Designing a minibinder against the effector binding domain of an Actinomycetes transcriptional regulator

A binder at this site has to cover aromatic and aliphatic side chains while also accommodating the charges, hydroxyls and backbone groups that lie among them. Burying the oily parts is generally favorable, but a polar group cut off from water needs a new partner. The target is an effector binding domain protein from Actinomycetes, classed as a transcriptional regulator, and the binder is a helical miniprotein of 63 residues. All structures and binding effects described here are computed predictions, not laboratory measurements.

Target sequence: MSYDIRFQDRDEQPAGVVAGDVTVDRIADFIGAAFRKVVAVAERSGTALAGPPFARYRPLPGGVWNVEAGFPLDREIAPDGEVEPTALPAGPVVTTVHVGGYDTVEPAYIALTSWIAEHGYLTVGEAWECYLDGPNVPDPRTEIVMPVTRPDARLN

Starting binder: MKKKLSKKLQKIVDKWEFPESIKKVFEENADIFNEHYEKYGDKPEAKRLMIIQLIDLLAKINR

The predicted pose of the binder on its target:
């Protein structure tokens, strides 16, 4: 119920992802396949994974979702098949770690969204989930990350 | 013609206990959220994506 919410200023993080426009019912299968493809490319290229896998979400019209799923990497890669280079953006984020099954993360999103509003920040229209534990952990940790801006950070 | 959130979705949003300013965004954009709810219902993965949809709307409102 209670979340430890943190404000952090992050550096840009190179990543390898598979990106797709998918409906909600297809997201889990998409993400699983994406993670396997990125691992295969990293192994093939000798590139080190720089952290846990993530999925980055943006809404599209018609109930479709743009999903980028993959791993942070220790360096930029070239495109390789379906795997593309990207980066998680630099700048301020608000984050928390949820402990529990993937189907229980809703309260973490509520807490983050409320905290952002109450502390005078603005969302930028996206969020990503970092899966800190493997699929066989009973109550896995999921970090949820929301980039933000401040209203007074615009032209003053 | 402003649409209202469906009765079932309104109950869900009321339970979420957002600040009133955020709850108002759901209510003022009921067409979008009713459509999402019609497609996906109460599924936990769909509800968290509804909150990401809200985040996108908040960003656009503040632009």
């Amino acid at each position: 119920m209670s979340y430890d919410i943190r404000f952090q200023d992050r550096d840009e993080q190179p990543a390898g992802v598979v990106a797709g426009d998918v409906t909600v019912d297809r997201i889990a299968d998409f993400i699983g396949a994406a993670f396997r493809k990125v691992v295969a490319v990293a192994e093939r290229s000798g590139t080190a994974l720089a952290g846990p896998p993530f999925a980055r979400y943006r809404p599209l019209p018609g109930g479709v979702w743009n999903v980028e799923a993959g791993f942070p990497l220790d360096r930029e890669i070239a495109p390789d098949g379906e795997v593309e280079p990207t980066a998680l953006p630099a700048g301020p984020v608000v984050t928390t770690v949820h402990v529990g099954g993937y189907d229980t993360v809703e309260p973490a999103y509520i807490a983050l969204t409320s905290w952002i509003a109450e502390h005078g920040y603005l969302t930028v229209g996206e969020a990503w989930e970092c899966y800190l534990d493997g699929p066989n952990v009973p109550d896995p940790r999921t970090e949820i990350v929301m980039p933000v801006t401040r209203p007074d950070a615009r032209l003053n | 013609m402003k649409k209202k959130l469906s009765k079932k979705l309104q109950k869900i949003v009321d339970k979420w206990e957002f600040p009133e300013s955020i709850k108002k965004v759901f209510e003022e954009n009921a067409d979008i959220f009713n459509e999402h709810y019609e497609k996906y219902g109460d599924k936990p993965e769909a509800k968290r994506l509804m909150i990401i949809q809200l985040i996108d709307l908040l960003a656009k409102i503040n632009r």

In the starting model, the binder's third helix supplies most of the interface. Its L49, I51 and I52 cover a patch that includes the target's Y57, W65 and Y109, while its K47 and R48 form salt bridges with the target's E106 and E129, respectively. The binder's W16 and F18 rest against the target helix bearing I110, and its K39 and Y40 reach the target loop at G62 and G63. Each trial alters the running best, which at first is this starting design.

Trial 1 makes the swap D56→Y in the binder's third helix, and it comes out ahead in the prediction. The aspartate touches only the target's P59, whereas the tyrosine also lies against R58 and E126. A broad, uncharged ring plausibly suits this spot because it can cover the proline and the carbon stems of both charged residues. Nearby contacts shift too: the binder's H36 gains a hydrogen bond to the target's W65, and the binder's W16 loses its bond to the target's E106. Y56 is carried forward.

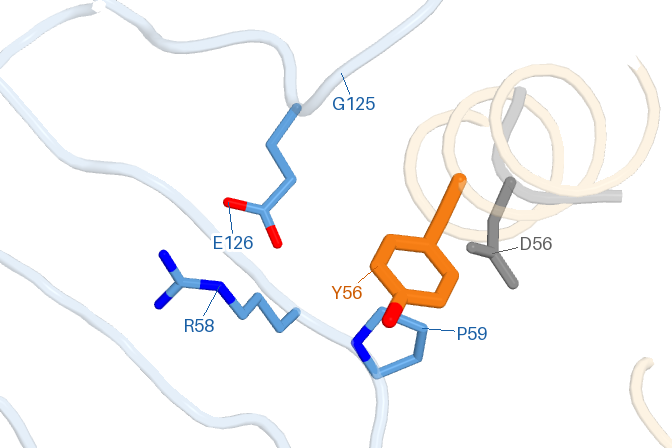
The D56→Y swap, with the old side chain in gray, the new one in orange and target residues R58, P59, G125 and E126 in blue. Each close-up shows one of several predicted models, with close polar atoms joined by dashes; some don't hold up in repeat predictions, and the text doesn't count them.

Trial 2 tries W16→M in the first helix, and the modelled interaction gets weaker. The tryptophan rests on the target's E106 and I110, but methionine reaches only I110. A slim, flexible chain probably cannot replace the flat face of the indole against this helix. The binder's R48 and N62 also lose hydrogen bonds to the target. The running best keeps W16.

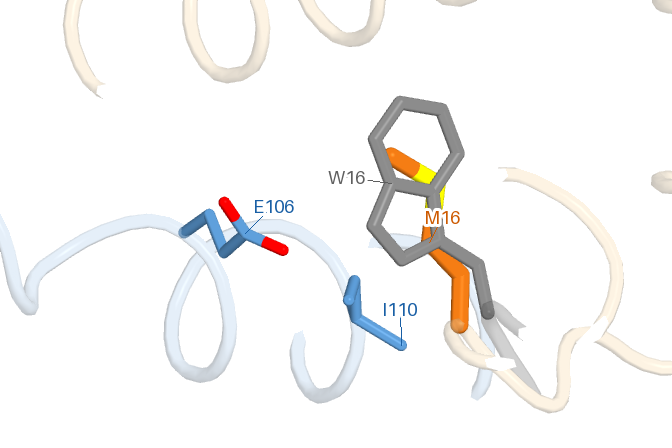
The W16→M swap beside target residues E106 and I110.

Trial 3 combines P44→A/I55→Q, both in the third helix, and the pair is expected to help. Alanine sits against the target's D103 just as proline does. At binder position 55, isoleucine makes nonpolar contact with the target's Y109, T113 and M146, while glutamine hydrogen bonds to T113 and T123 and lies against G125 and M146. Its amide seems well matched to a site lined with threonines. The bond between the binder's W16 and the target's E106 also returns. Because the swaps arrive together, this trial cannot divide the credit, and both enter the running best.

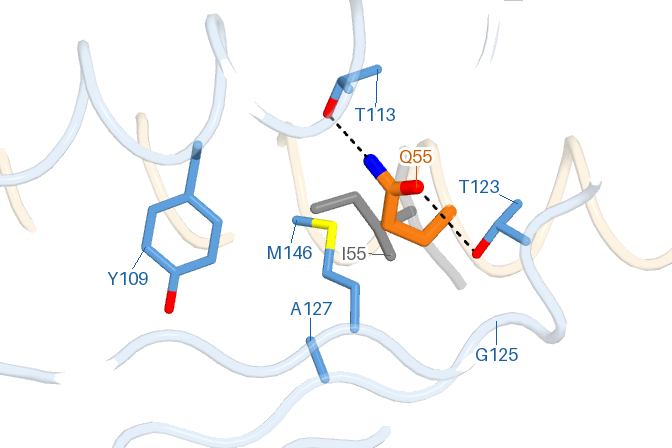
The I55→Q swap among target residues Y109, T113, T123, G125, A127 and M146.

With L58→Q, trial 4 falls far behind in the prediction. Leucine, near the end of the third helix, leans on the target's T123, whereas glutamine finds no lasting partner. Hydrogen bonds from the binder's H36 and R48 to the target's W65 and Y57 disappear as well. These more distant losses suggest that a nonpolar side chain here helps seat the whole helix. L58 stays.

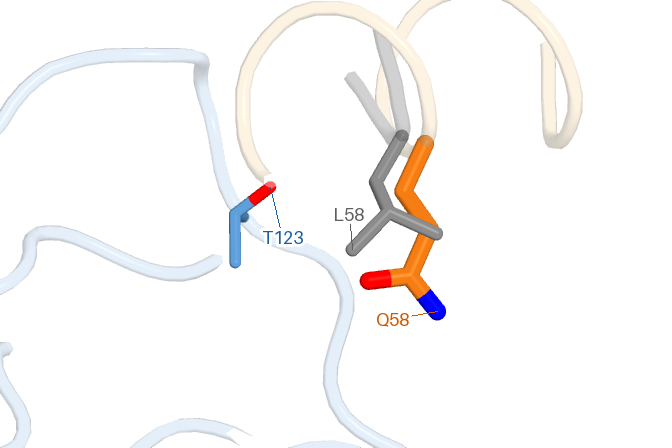
The L58→Q swap next to target residue T123.

Trial 5 introduces H36→Y in the second helix, and the modelled interaction becomes much weaker. Both side chains touch the target's W65 and hydrogen bond to it, so the direct contacts do not explain the result. One turn away, however, the binder's Y40 loses its bond to the backbone of target V24 and its close fit against G63. The larger ring may be nudging this neighbor out of place. The swap is dropped.

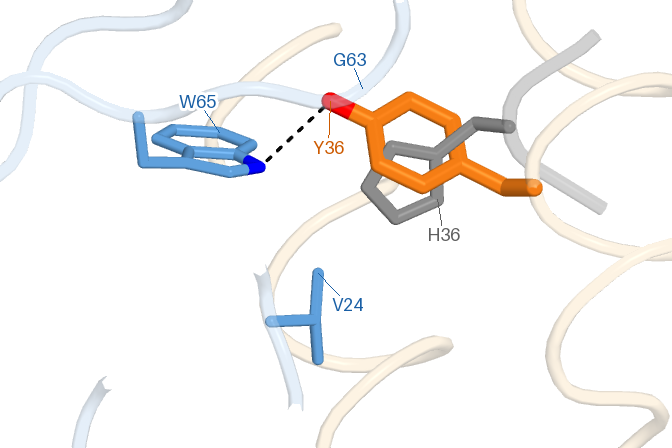
The H36→Y swap with target residues V24, G63 and W65.

In trial 6, W16→F is expected to hurt considerably. Phenylalanine still covers the target's E106 and I110, but it has no ring NH to donate the hydrogen bond that tryptophan now makes to E106. The binder's R48 also loses its bond to the target's Y57. Taken with the methionine result, where the running best lacks the E106 bond to begin with, this suggests that both the breadth of the indole and its donor matter. Tryptophan is retained.

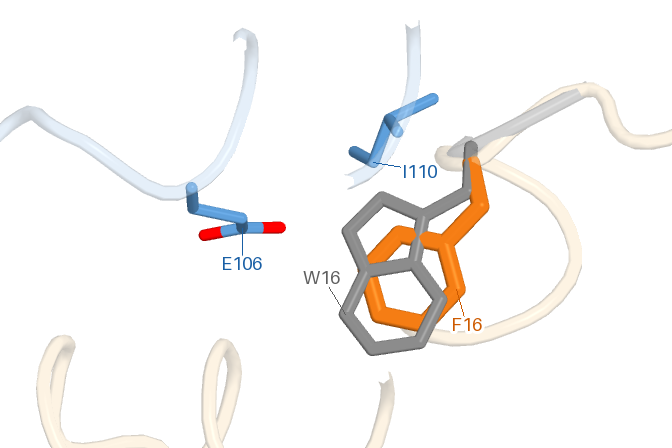
The W16→F swap beside target residues E106 and I110.

Trial 7 makes Q55→T, which comes out well behind in the prediction. Threonine touches the target's T123 and M146 and bonds to T123 through the backbone, but glutamine's hydrogen bond to T113 and its contact with G125 are gone. The binder's H36 and L58 also come away from their partners. Polarity alone appears insufficient, and the site probably needs a polar group on a longer stem. Q55 remains in the running best.

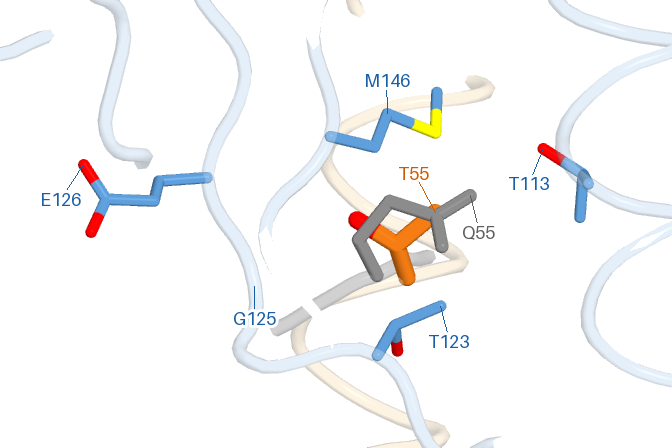
The Q55→T swap among target residues T113, T123, G125, E126 and M146.

Trial 8 pairs P19→V/A59→V, and the modelled interaction weakens sharply. In the running best, the binder's P19 lies in the loop after the first helix and touches the target's S114, while its A59 in the third helix meets the target's V124. The altered binder cannot be placed reliably on the target, so there are no new contacts to interpret. Removing proline might loosen the loop, or a branched valine might crowd position 59, but neither swap can be singled out. Both are discarded.

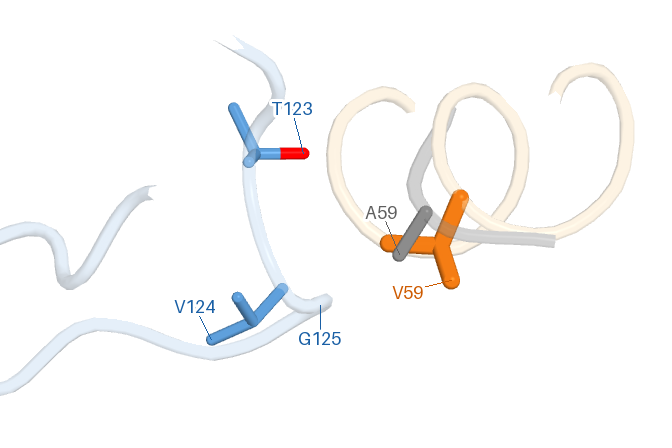
The A59→V swap near target residues T123, V124 and G125.

Trial 9 tests Y40→N in the second helix, a swap expected to hurt a great deal. Tyrosine spans the target's T23, V24 and G63 and hydrogen bonds to the backbone of V24 and G63. Asparagine keeps only a contact with V24, and the binder's H36 loses its bond to the target's W65. The short amide presumably cannot bridge these separate stretches of target chain. Y40 is kept.

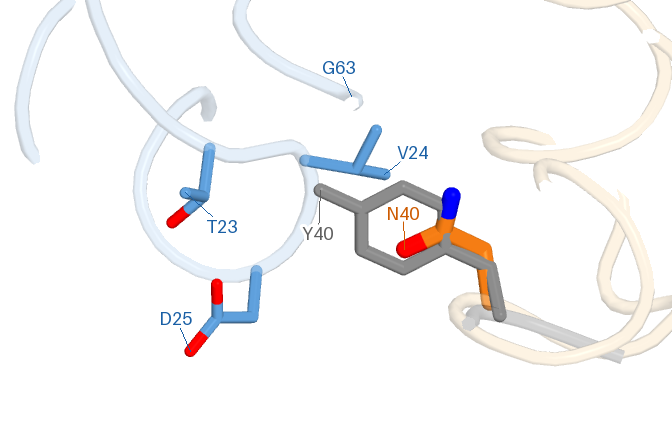
The Y40→N swap with target residues T23, V24, D25 and G63.

Trial 10 applies Y56→D, restoring the starting residue, and the design comes out behind in the prediction. By now the tyrosine covers the target's R58, P59, G125 and E126 and bonds to the backbone of Y57. Aspartate again reaches only P59, and the binder's H36 and K39 lose their bonds to the target's W65 and G62. This agrees with trial 1 in pointing to the value of a large ring here, and Y56 stays.

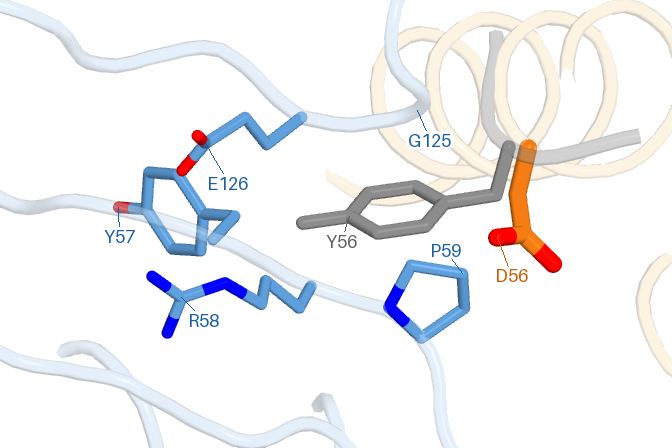
The Y56→D swap among target residues Y57, R58, P59, G125 and E126.

At the same position, trial 11 makes Y56→R, and the modelled interaction is weaker. Arginine is long enough to touch the target's R58, P59 and G125, and it bonds to the backbone of G125. However, it gives up the contact with E126 and the bond to Y57, and it brings a positive charge close to the target's R58. Repulsion may offset the benefit of its reach. The neutral tyrosine, favored over both charged replacements, remains.

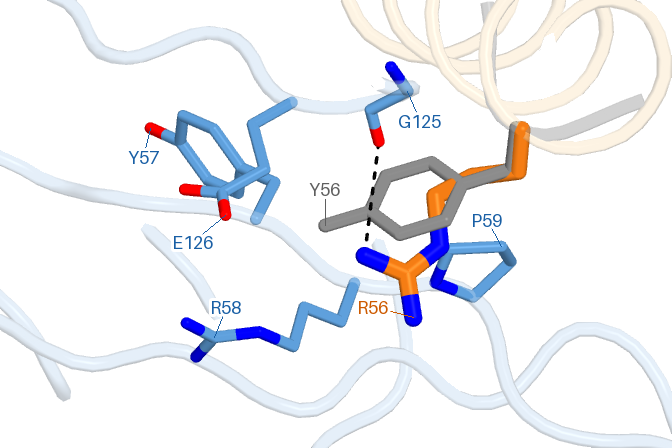
The Y56→R swap among target residues Y57, R58, P59, G125 and E126.

Trial 12 places E45→S near the start of the third helix and lands far behind in the prediction. Glutamate lies against the target's V24 and I27, both nonpolar, so its carbon stem may matter more than its charge. Serine makes no persistent contact, and the binder's H36, I51 and Q55 each lose some of their hold on the target. Serine is also a poorer helix former, which could contribute. The running best is unchanged.

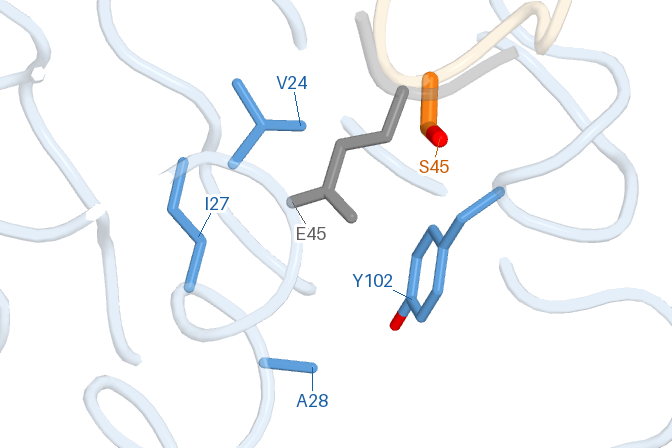
The E45→S swap near target residues V24, I27, A28 and Y102.

In trial 13, Y40→R makes the modelled interaction much weaker. Like asparagine, arginine touches only the target's V24 and forms none of tyrosine's backbone hydrogen bonds. Contacts made by the binder's H36, R48 and L49 are lost too. Since a short and a long polar residue fare alike, the likely requirement is a rigid ring that holds a hydroxyl in the right place. Y40 again stays.

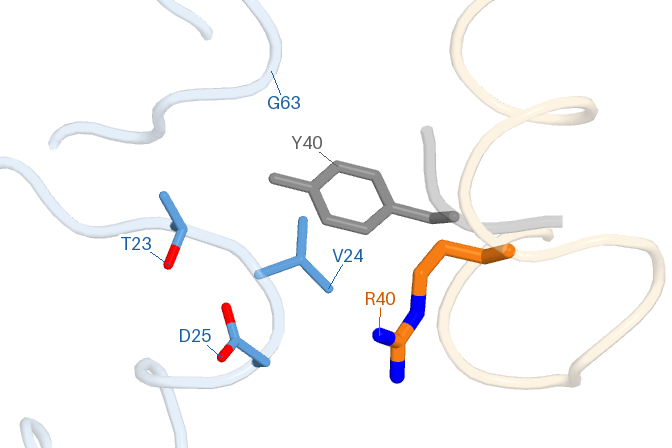
The Y40→R swap with target residues T23, V24, D25 and G63.

Trial 14 joins F18→T/I51→F, and together they are expected to hurt badly. In the binder's loop, F18 covers the target's I110 and T113, while threonine reaches only I110. In the third helix, F51 meets the same target residues as isoleucine, Y109 and I110, so its bulk brings no new partner. The binder's H36 also parts from the target's W65. Lost coverage, crowding or both could be responsible, and neither swap is carried forward.

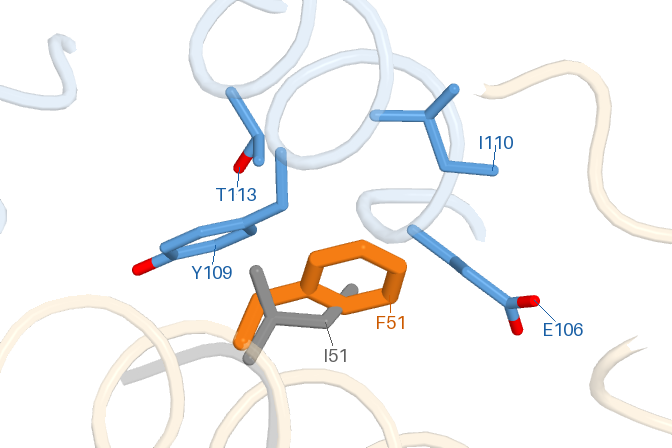
The I51→F swap beside target residues E106, Y109, I110 and T113.

Trial 15 makes I52→V in the middle of the third helix, and the modelled interaction gets stronger. Isoleucine touches the target's Y57, W65 and Y109. Valine, one carbon smaller, keeps W65 and Y109 but not Y57, and the binder's R48 loses its hydrogen bond to that same tyrosine. These losses do not explain the gain, though a smaller side chain may sit more comfortably among the rings. V52 joins the running best.

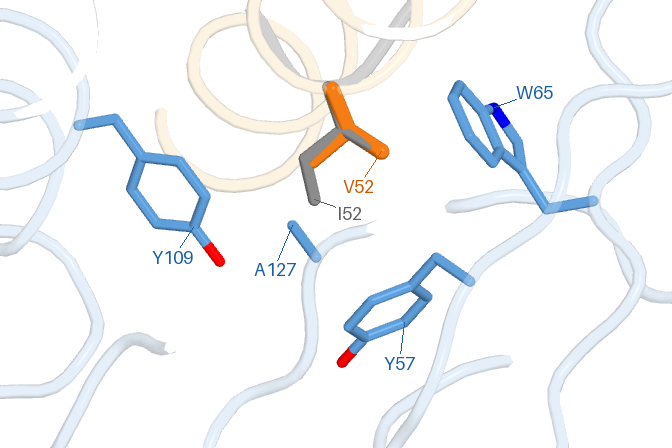
The I52→V swap among target residues Y57, W65, Y109 and A127.

Trial 16 introduces K7→P in the first helix, and the prediction is essentially level. Neither residue has a sustained contact with the target. Proline often disrupts helices, but it may be tolerated this early in the chain and away from the interface. The running best keeps K7.

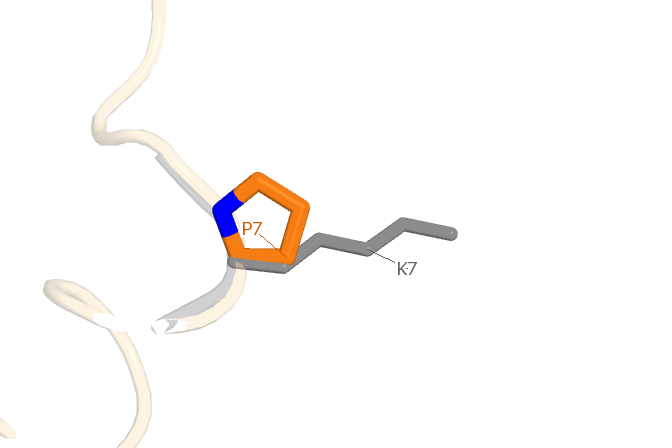
The K7→P swap, with no target residue close enough to be drawn.

The best design overall is the one from trial 15, carrying P44→A/I52→V/I55→Q/D56→Y. It comes out far ahead of the start in the prediction, and its interface is modelled with confidence.

Final binder: MKKKLSKKLQKIVDKWEFPESIKKVFEENADIFNEHYEKYGDKAEAKRLMIVQLQYLLAKINR

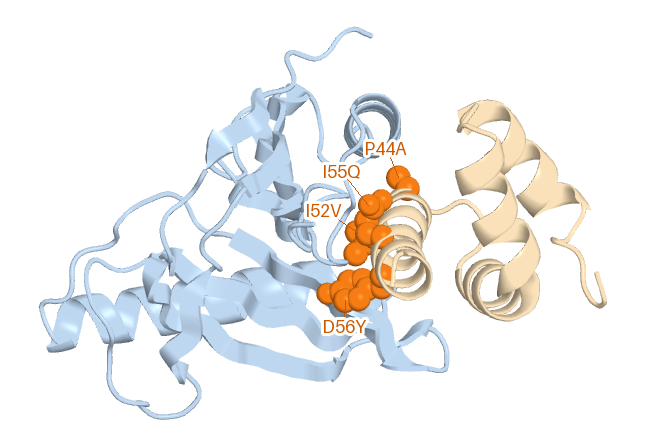
The whole final complex, with the target in pale blue, the binder in pale orange and the side chains that differ from the start as orange spheres.

The predictions favor a binder whose third helix lays modest aliphatic side chains, L49, I51 and V52, over the target's aromatic patch, with valine preferred to isoleucine at 52. Further along that helix, they favor a long, neutral amide at 55 for the target's T113 and T123, a tyrosine at 56 across the target's R58, P59 and E126, and a leucine at 58. The salt bridges from the binder's K47 and R48 persist in the final model, although no trial tests them.

Around this core, the predictions favor binder rings that both cover surface and hydrogen bond: W16 for the target's E106 and I110, H36 for its W65, and Y40 for its backbone at V24 and G63. They disfavor shrinking the binder's side chain at 16 or 45, enlarging the ring at 36, removing it at 40, shortening the polar residue at 55, putting a charge at 56 or making 58 polar. The binder's F18, P19, I51 and A59 are best left alone on present evidence, though that evidence comes only from paired swaps.